Client: One aspartate catches my eye: it sits on a surface helix of the target, the bacterial enzyme 4-carboxymuconolactone decarboxylase, and four heavy-chain side chains of our antibody Fv converge on it. What are we working with?

Consultant: These sequences, with each chain numbered sequentially from its first residue. The structures and the rankings alike are computed, and nothing here has been measured.

Target: MPIEGFEAGLKVRREVLGDEYVDRAFEGVTDFDREFQEFVTATAWGQVWTRDGLSRRDRSLLNLGMLAALGKSTELATHIRAGLGNGVTPDEISEVFRQVFIYCGAPAARAARRIAKQVLRDQGVDA

Starting antibody: VH: EVQLQQSGPELEKPGASVKISCKASGYTFTDYYMNWVKQSNGKSLEWIGNISPEYGFKSYNQKFKGRATLTVDKSSSTAYMQLKSLTSEDSAVYYCARVYKHDRGMDYWGQGTTLTVSS VL: DIQMTQSPASLSASVGETVTITCRASKNIMDMLAWYQQKQGKSPQLLVYNANNLAEGVPSRFSGSGSGTQFSLKINSLQPEDFGSYYCQHEHPIRSTFGGGTKLEIK

Predicted structure:
């Protein structure tokens, strides 16, 4: 059976992460990677991100905190870029990392701030 | 009540620099980004950039990057926009406008500052 | 950069009429669109944010709609004070852009 939510998920994923990113995510995939990409699109994006219980902006802020705490540098960089596209401001990104510092410790917050500094600079934001 | 009071009209020669001020009152200055907008011929609006008084983040329209510099003085609740290497194309009205750091609308605007660049 | 195309560029209407101004984004911008009114000789004023939320103090005869790439500002039962220029804006936190404007004139 087709995975429920794939078409809706693809639409939301493109809106949140951008068309270029999504196009790259599907380039060069094998049968195994394709199935995984389709599953992530249908579930994470089609069945969670589509829900109105939290706005896309609030979900982006939540993701920044979790990815920073888990030390997921590549995913954190991706979601900082996505957050800006969803209306998350540089000030709000800084506030998230203050929260991470208090609840998850200085090393996690310091690493996350370093990643954000580079991503913001790459996006044209001067500090 | 919220007010954004801009400095008065400027007359400059090509090649000069100008610095326009925007004094904020009636609200917590550091809760809002300050945006700057150029209006040419009473018609076209162009976003120049913004600055966060809280964190110092600055973003610029690529068209103005390298020529425009945004700064703030938190102690006087004043934002500044400096534009250098002026040409006649810079003749316009310049506005400051605030945006709450968790919202996206420019809910209050200054009265505008007219800049005339002529030989 | 995302281009914002407003139409019409100018519009003539009578008091009491209903008008619609449109704004098209070159890429999907979700609901990140604001509308501004500028009366002759005055600063712009916020009318609508996030595509369909009326700003404080804006009369209910104004309404915004749309998402993605197609947006509209509707003004019901025009009043004399509604004539002026209208602008849409992509509400991007670090790369904002404006539409070309619509001048609304009394017929």
């Amino acid at each position: 059976m087709p995975i429920e939510g794939f078409e809706a998920g693809l639409k939301v994923r493109r809106e949140v992460l951008g068309d270029e990113y999504v196009d790259r995510a599907f380039e060069g995939v094998t049968d195994f990677d394709r199935e995984f990409q389709e599953f992530v699109t249908a579930t994470a994006w089609g069945q969670v991100w589509t829900r109105d219980g939290l706005s896309r902006r609030d979900r982006s802020l939540l993701n920044l905190g979790m990815l920073a705490a888990l030390g997921k540098s590549t995913e954190l960089a991706t979601h900082i870029r996505a957050g800006l596209g969803n209306g998350v401001t540089p000030d709000e990104i800084s506030e998230v990392f203050r929260q991470v510092f208090i609840y998850c410790g200085a090393p996690a917050a310091r690493a996350a701030r370093r990643i954000a500094k580079q991503v913001l600079r790459d996006q044209g934001v001067d500090a | 009540e919220v007010q954004l009071q801009q400095s008065g009209p400027e007359l400059e020669k090509p090649g000069a620099s100008v610095k326009i001020s925007c004094k904020a009152s009636g609200y917590t200055f550091t809760d809002y980004y300050m945006n700057w907008v150029k209006q040419s011929n009473g018609k076209s609006l162009e976003w120049i950039g913004n600055i966060s008084p809280e964190y110092g983040f600055k973003s610029y329209n690529q068209k103005f990057k390298g020529r425009a510099t945004l700064t703030v003085d938190k102690s006087s609740s004043t934002a500044y926009m400096q534009l250098k290497s002026l040409t006649s194309e810079d003749s316009a009205v310049y506005y400051c406008a605030r945006v709450y750091k968790h919202d996206r609308g420019m809910d209050y605007w200054g009265q505008g500052t007219t800049l005339t660049v002529s030989s | 950069d995302i281009q914002m195309t407003q139409s019409p560029a100018s519009l003539s209407a009578s008091v009491g009429e209903t008008v619609t101004i449109t704004c098209r984004a070159s890429k999907n911008i979700m609901d990140m669109l604001a509308w501004y009114q500028q009366k002759q000789g005055k600063s712009p004023q916020l009318l609508v944010y996030n595509a369909n939320n009326l700003a404080e103090g804006v009369p209910s005869r104004f309404s915004g709609s749309g998402s993605g790439t197609q947006f509209s500002l509707k003004i019901n039962s025009l009043q004399p004070e509604d004539f002026g220029s209208y602008y849409c804006q992509h509400e991007h936190p670090i790369r904002s852009t404006f539409g070309g404007g619509t001048k609304l004139e009394i017929k």

Client: So which residue is that aspartate, and what surrounds it?

Consultant: It is target D91. In the starting model, heavy-chain Y33, S52 and Y55 reach it alongside F57, which also covers the greasy patch of P90, L120, V125 and A127. The light chain works the other side, around target E15, L84, N86 and Q123. The starting design is the first parent, and a candidate replaces it only by ranking better.

Client: Start with heavy-chain Y33F + F57R. How does that candidate do?

Consultant: It ranks far worse, so the parent stays. In the parent, Y33 packs on T89 and D91 and hydrogen-bonds to D91's side chain and backbone; phenylalanine has no hydroxyl to do that. F57R puts a charge where an aromatic ring covered a mostly nonpolar patch, a likely problem. The candidate's modelled pose is too uncertain to read new contacts from, and the two edits can't be separated.

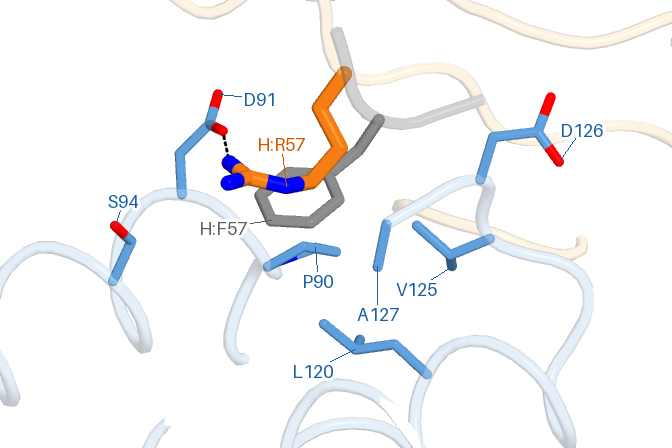
Heavy-chain F57R beside target P90, D91, S94, L120, V125, D126 and A127, with the old side chain gray, the new one orange and the target blue. The close-ups each come from a single predicted structure, whose polar contacts are dashed; the description keeps to bonds found in a majority of the models.

Client: What about heavy-chain S52D + Y55F?

Consultant: Far worse again, and the parent is unchanged. S52 hydrogen-bonds to D91, while Y55 packs on D91 and S94 and hydrogen-bonds to E95 and R98. An aspartate at 52 would set negative against negative, which probably hurts. This pose is also too unsure to show what replaces the old contacts.

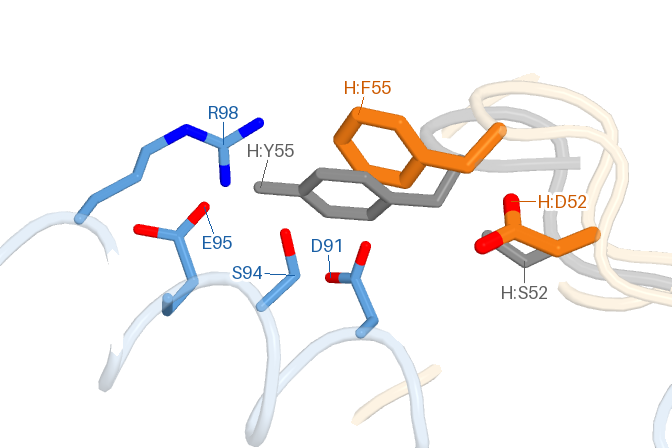
Heavy-chain Y55F and S52D near target D91, S94, E95 and R98.

Client: And Y55F with a smaller greasy residue, heavy-chain Y55F + F57V?

Consultant: That ranks worse, though not drastically, and is set aside. F55 still packs on D91 but loses S94 and the hydrogen bonds to E95 and R98. V57 keeps only P90 from the patch. Heavy-chain K65 gains a hydrogen bond to the backbone of G124, while light-chain R95 loses one to the backbone of Q123. Valine's smaller surface may explain part of the drop.

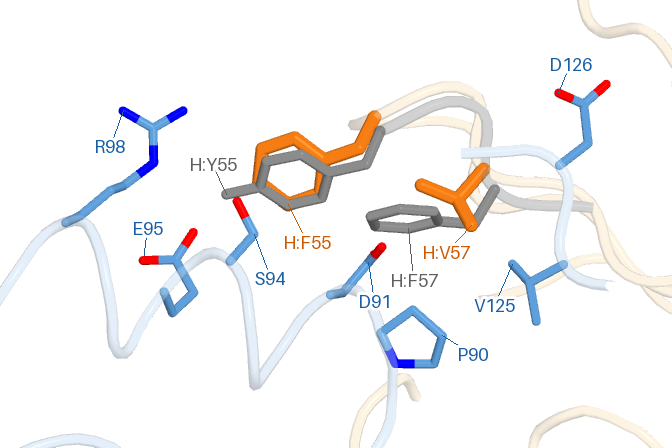
Heavy-chain F57V and Y55F near target P90, D91, S94, E95, R98, V125 and D126.

Client: Next, heavy-chain K58H + light-chain M30H.

Consultant: This candidate ranks better and becomes the parent. H58 keeps the backbone-to-backbone hydrogen bond with D126 and adds packing on D126 and A127. Light-chain M30 only packed on E15; H30 packs on R56 instead and hydrogen-bonds to N86. A polar ring plausibly suits that polar spot better than methionine, but the two edits share the credit.

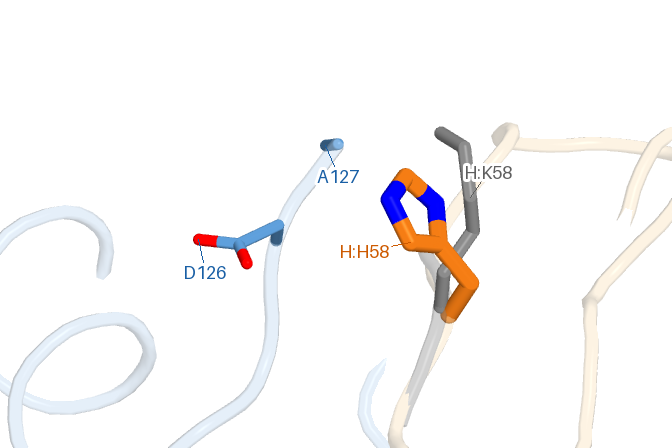
Heavy-chain K58H near target D126 and A127.

Client: Does heavy-chain S52Y + Y55M change the picture around D91?

Consultant: It does, and the candidate ranks far worse; the parent holds. Y52 packs on D91 but no longer hydrogen-bonds to it. M55 touches only S94, giving up D91, E95 and R98, and Y33 loses its packing on T89. Methionine can't replace a tyrosine hydroxyl, a likely part of the cost. Heavy-chain E54 does move away from the like charges of D91 and E95, yet that doesn't rescue the ranking.

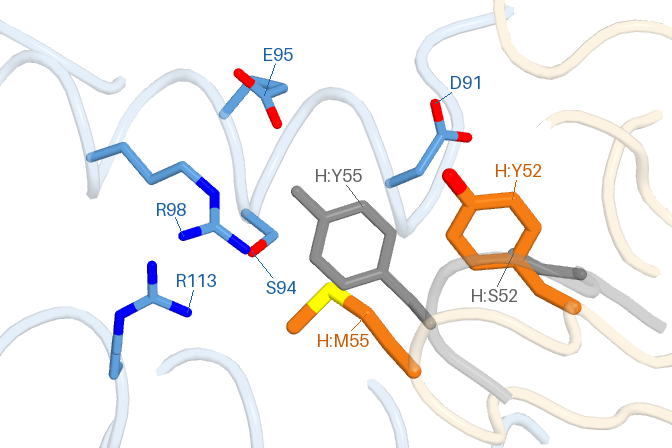
Heavy-chain Y55M and S52Y near target D91, S94, E95, R98 and R113.

Client: Suppose position 58 goes back to lysine, as heavy-chain H58K + light-chain N28F?

Consultant: The pair ranks better and is carried forward. K58 keeps the backbone hydrogen bond and the packing on D126, losing only A127. Light-chain N28 both packed on E15 and hydrogen-bonded to it; F28 only packs. Nearby, H30 now packs on N86, and E54 no longer crowds D91 and E95, though F57 loses its packing on D91. Those local trades don't clearly explain the gain, and neither edit can claim it.

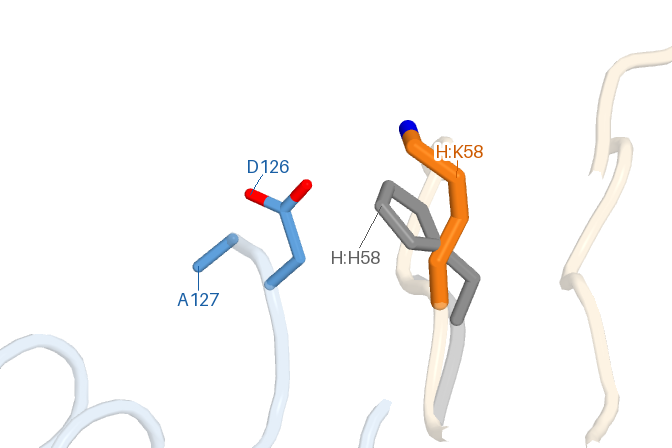
Heavy-chain H58K near target D126 and A127.

Client: Now four edits: heavy-chain Y55R + K101P with light-chain F28N + H30G.

Consultant: Far worse, so the parent remains. R55 forms salt bridges with D91 and E95 and hydrogen-bonds to S94, but sits close to the like charge of R98. P101 packs on T89 without K101's backbone hydrogen bond. N28 still packs on E15, whereas G30 drops H30's hydrogen bonds to N86 and the backbone of E15. Heavy-chain H102 also shifts from E92 to R57. Glycine has no side chain to hold that light-chain spot, one likely loss among several.

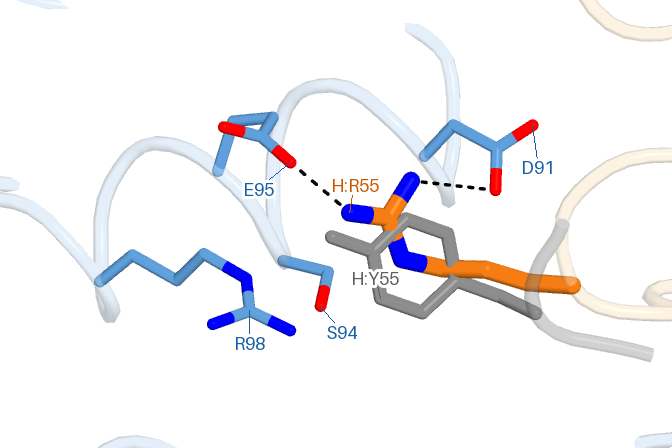
Heavy-chain Y55R near target D91, S94, E95 and R98.

Client: How about heavy-chain Y33H + light-chain P93W?

Consultant: It ranks worse and isn't kept. H33 retains packing on T89 and a hydrogen bond to D91, but loses the packing on D91 and the bond to its backbone. W93 leaves L84 and G87 for P90 and V125, still touching T89. Tryptophan's bulk may disturb its surroundings: the hydrogen bonds from Y55 to R98, from K101's backbone to T89 and from H102 to E92 all disappear.

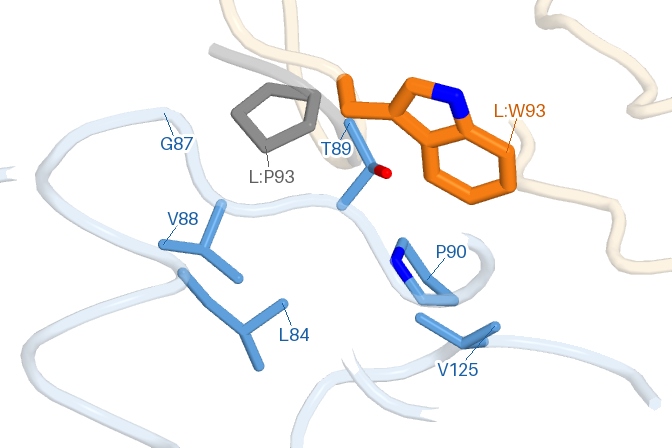
Light-chain P93W near target L84, G87, V88, T89, P90 and V125.

Client: Try heavy-chain Y55I + G56Q with light-chain F28S + M32Q.

Consultant: The set ranks far worse, leaving the parent in place. I55 keeps only D91, losing S94, E95 and R98; being nonpolar, it can't replace tyrosine's hydrogen bonds, a probable cost. Q56 stays at the fringe of D126, as G56 did. S28 packs on E15 and hydrogen-bonds to it. Q32 hydrogen-bonds to the backbone of G85 and packs on N86, but gives up M32's packing on G85 and G87. H30 loses its hydrogen bonds too.

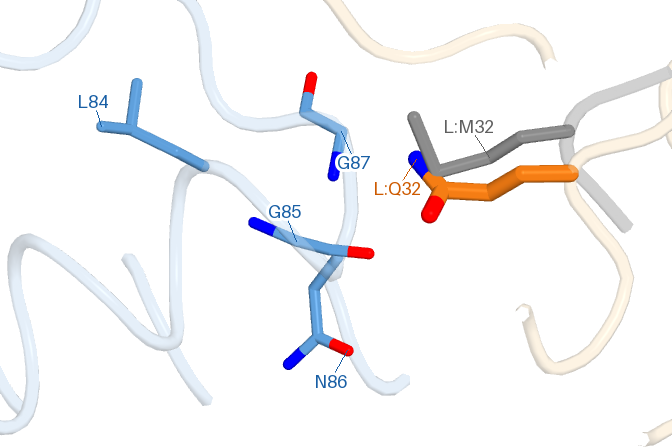
Light-chain M32Q near target L84, G85, N86 and G87.

Client: Would acids do anything here, as heavy-chain Y55E + light-chain F28D?

Consultant: They rank worse, and the parent stands. E55 gains a salt bridge with R98 and a hydrogen bond to S94, and still packs on D91, but it lies near the like charge of E95. D28 similarly faces E15. Adding negative charge to an already acidic surface is the likely trouble.

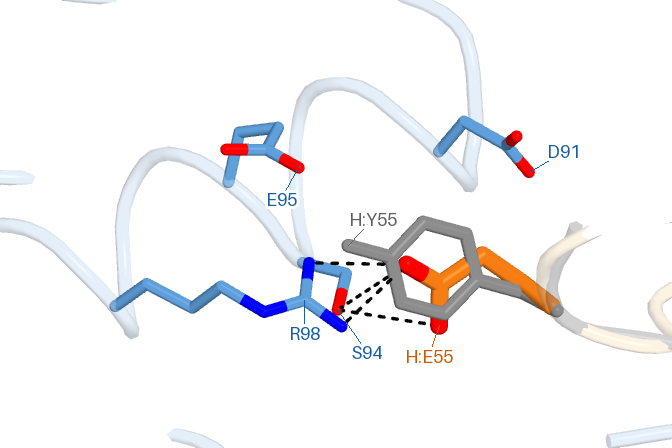
Heavy-chain Y55E near target D91, S94, E95 and R98.

Client: What of heavy-chain H102K + light-chain I94G?

Consultant: Also worse, and not adopted. H102 packed on E92 and hydrogen-bonded to it; K102 only hovers near E92 and R57. I94 packed on L84, P90, Q123 and V125, and glycine leaves just marginal contact there. Losing that greasy side chain probably matters, even though heavy-chain S59 and light-chain R95 pick up hydrogen bonds to the backbones of G124 and D122.

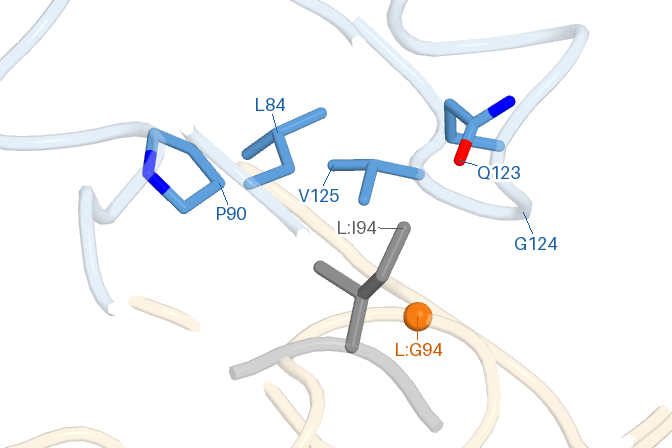
Light-chain I94G near target L84, P90, Q123, G124 and V125.

Client: And light-chain F28L + R95Y?

Consultant: The ranking is worse, with no change of parent. L28 still packs on E15. Y95 has no steady contact, so R95's hydrogen bonds to Q123, side chain and backbone, are gone; that is the clearest loss. H30 also gives up N86 in favor of packing on E15.

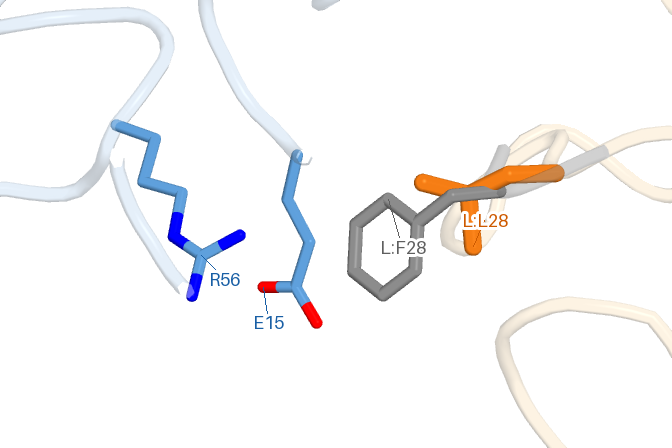
Light-chain F28L near target E15 and R56.

Client: Then heavy-chain F57V + H102Y with light-chain K27V + F28R.

Consultant: Far worse; the parent is retained. V57 again holds only P90. Y102 packs on E92 but loses the hydrogen bond. V27 abandons K27's salt bridge with E20, while R28 swaps E15 for a salt bridge with D19. The shrunken contact at 57 likely contributes, but four edits came together.

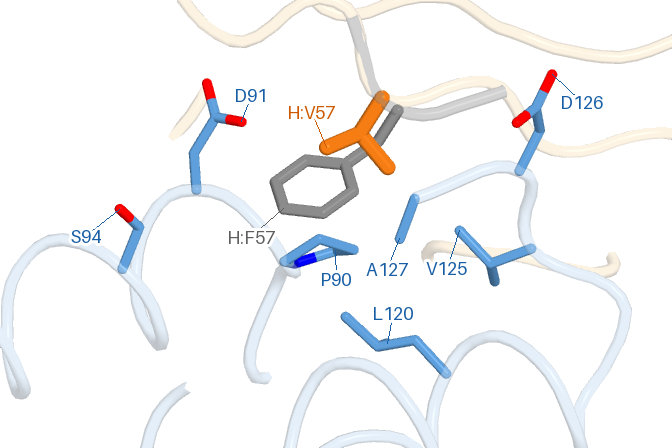
Heavy-chain F57V near target P90, D91, S94, L120, V125, D126 and A127.

Client: Another foursome: heavy-chain E54R + K101I + D103G with light-chain N53K.

Consultant: This one ranks better and becomes the parent. I101 keeps the backbone hydrogen bond to T89 and adds packing on D91. R54 stays at the margin of D91, as E54 did, but positive charge there should suit the acidic surface better. G103 and K53 have no steady contact, nor did the residues they replace. The gain belongs to the group.

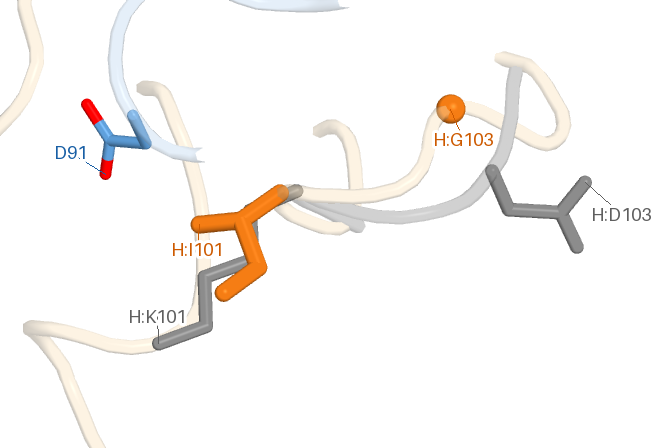
Heavy-chain K101I and D103G near target D91.

Client: Does arginine at 55 fare differently on this parent, as heavy-chain Y55R + light-chain F28N?

Consultant: No, it ranks worse, and the parent stays. R55 forms salt bridges with D91 and E95 and packs on D91 and S94, but is again close to R98, a plausible penalty. N28 keeps its packing on E15, while H30 loses its packing on N86 and its hydrogen bond to the backbone of E15.

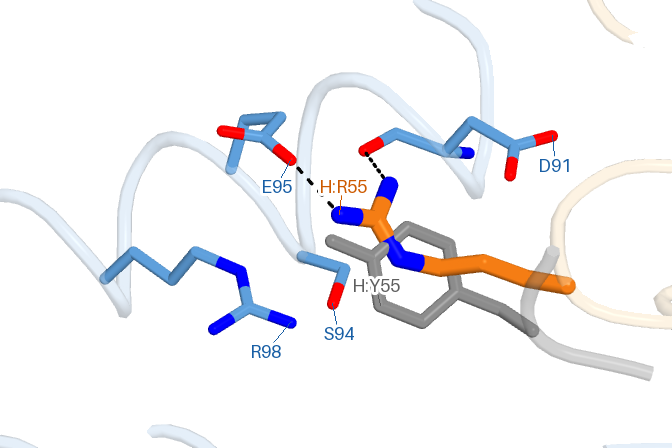
Heavy-chain Y55R near target D91, S94, E95 and R98.

Client: And heavy-chain R54Q + light-chain F28I?

Consultant: Worse, so the parent is kept. Q54 sits at the edge of D91 just as R54 did, without the positive charge, which may matter. I28 still packs on E15, and H30 trades packing on N86 for E15. The contacts alone explain little here.

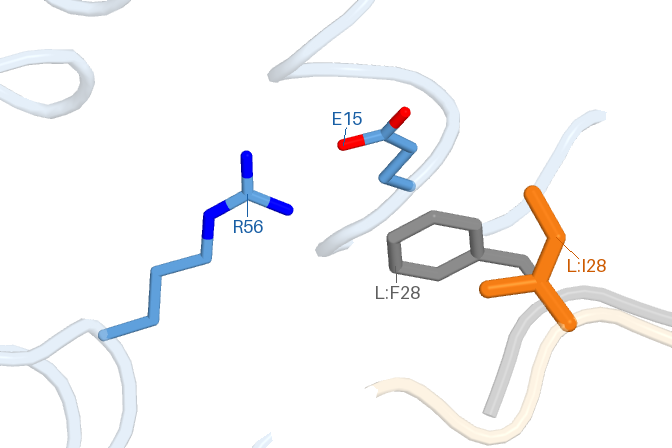
Light-chain F28I near target E15 and R56.

Client: Which design stands at the end?

Consultant: The one from heavy-chain E54R + K101I + D103G with light-chain N53K. It also carries light-chain N28F and M30H, while heavy-chain position 58 is back to its original lysine. It ranks far better than the start.

Final antibody: VH: EVQLQQSGPELEKPGASVKISCKASGYTFTDYYMNWVKQSNGKSLEWIGNISPRYGFKSYNQKFKGRATLTVDKSSSTAYMQLKSLTSEDSAVYYCARVYIHGRGMDYWGQGTTLTVSS VL: DIQMTQSPASLSASVGETVTITCRASKFIHDMLAWYQQKQGKSPQLLVYNANKLAEGVPSRFSGSGSGTQFSLKINSLQPEDFGSYYCQHEHPIRSTFGGGTKLEIK

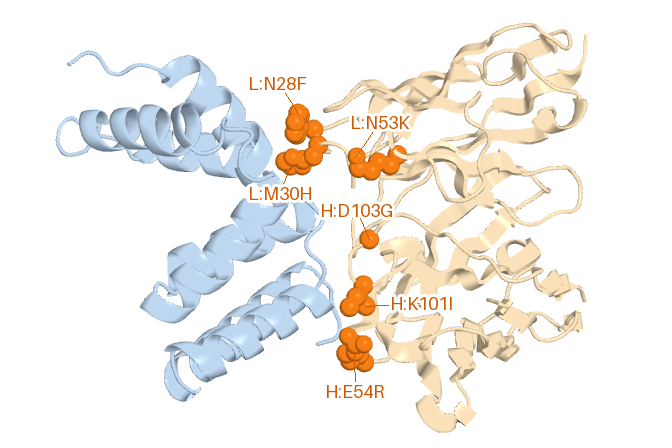
The whole final complex, target pale blue and antibody pale orange, with side chains that differ from the start as orange spheres.

Client: What, then, does this target want from a binder?

Consultant: The predictions favor tyrosine at heavy-chain 55, able to pack on D91 and hydrogen-bond to E95. Phenylalanine, methionine, isoleucine, glutamate and arginine there all appear in candidates that rank worse, even when they form salt bridges. Heavy-chain 33 also favors tyrosine, and 52 a small polar serine against D91. Heavy-chain 57 wants a large aromatic for the greasy patch, not arginine or valine.

At heavy-chain 102, histidine facing E92 is favored over lysine or tyrosine. Position 101 seems to need its backbone hydrogen bond to T89, with isoleucine accepted and proline doubtful. Position 58 tolerates lysine or histidine.

On the light chain, keep phenylalanine at 28 against E15, histidine at 30 near N86, methionine at 32, proline at 93, isoleucine at 94 and arginine at 95 for Q123. Avoid extra negative charge facing D91, E95 or E15, and avoid trimming the greasy contacts. Because every candidate combined edits, treat each single-position lesson as a lead, not a proof.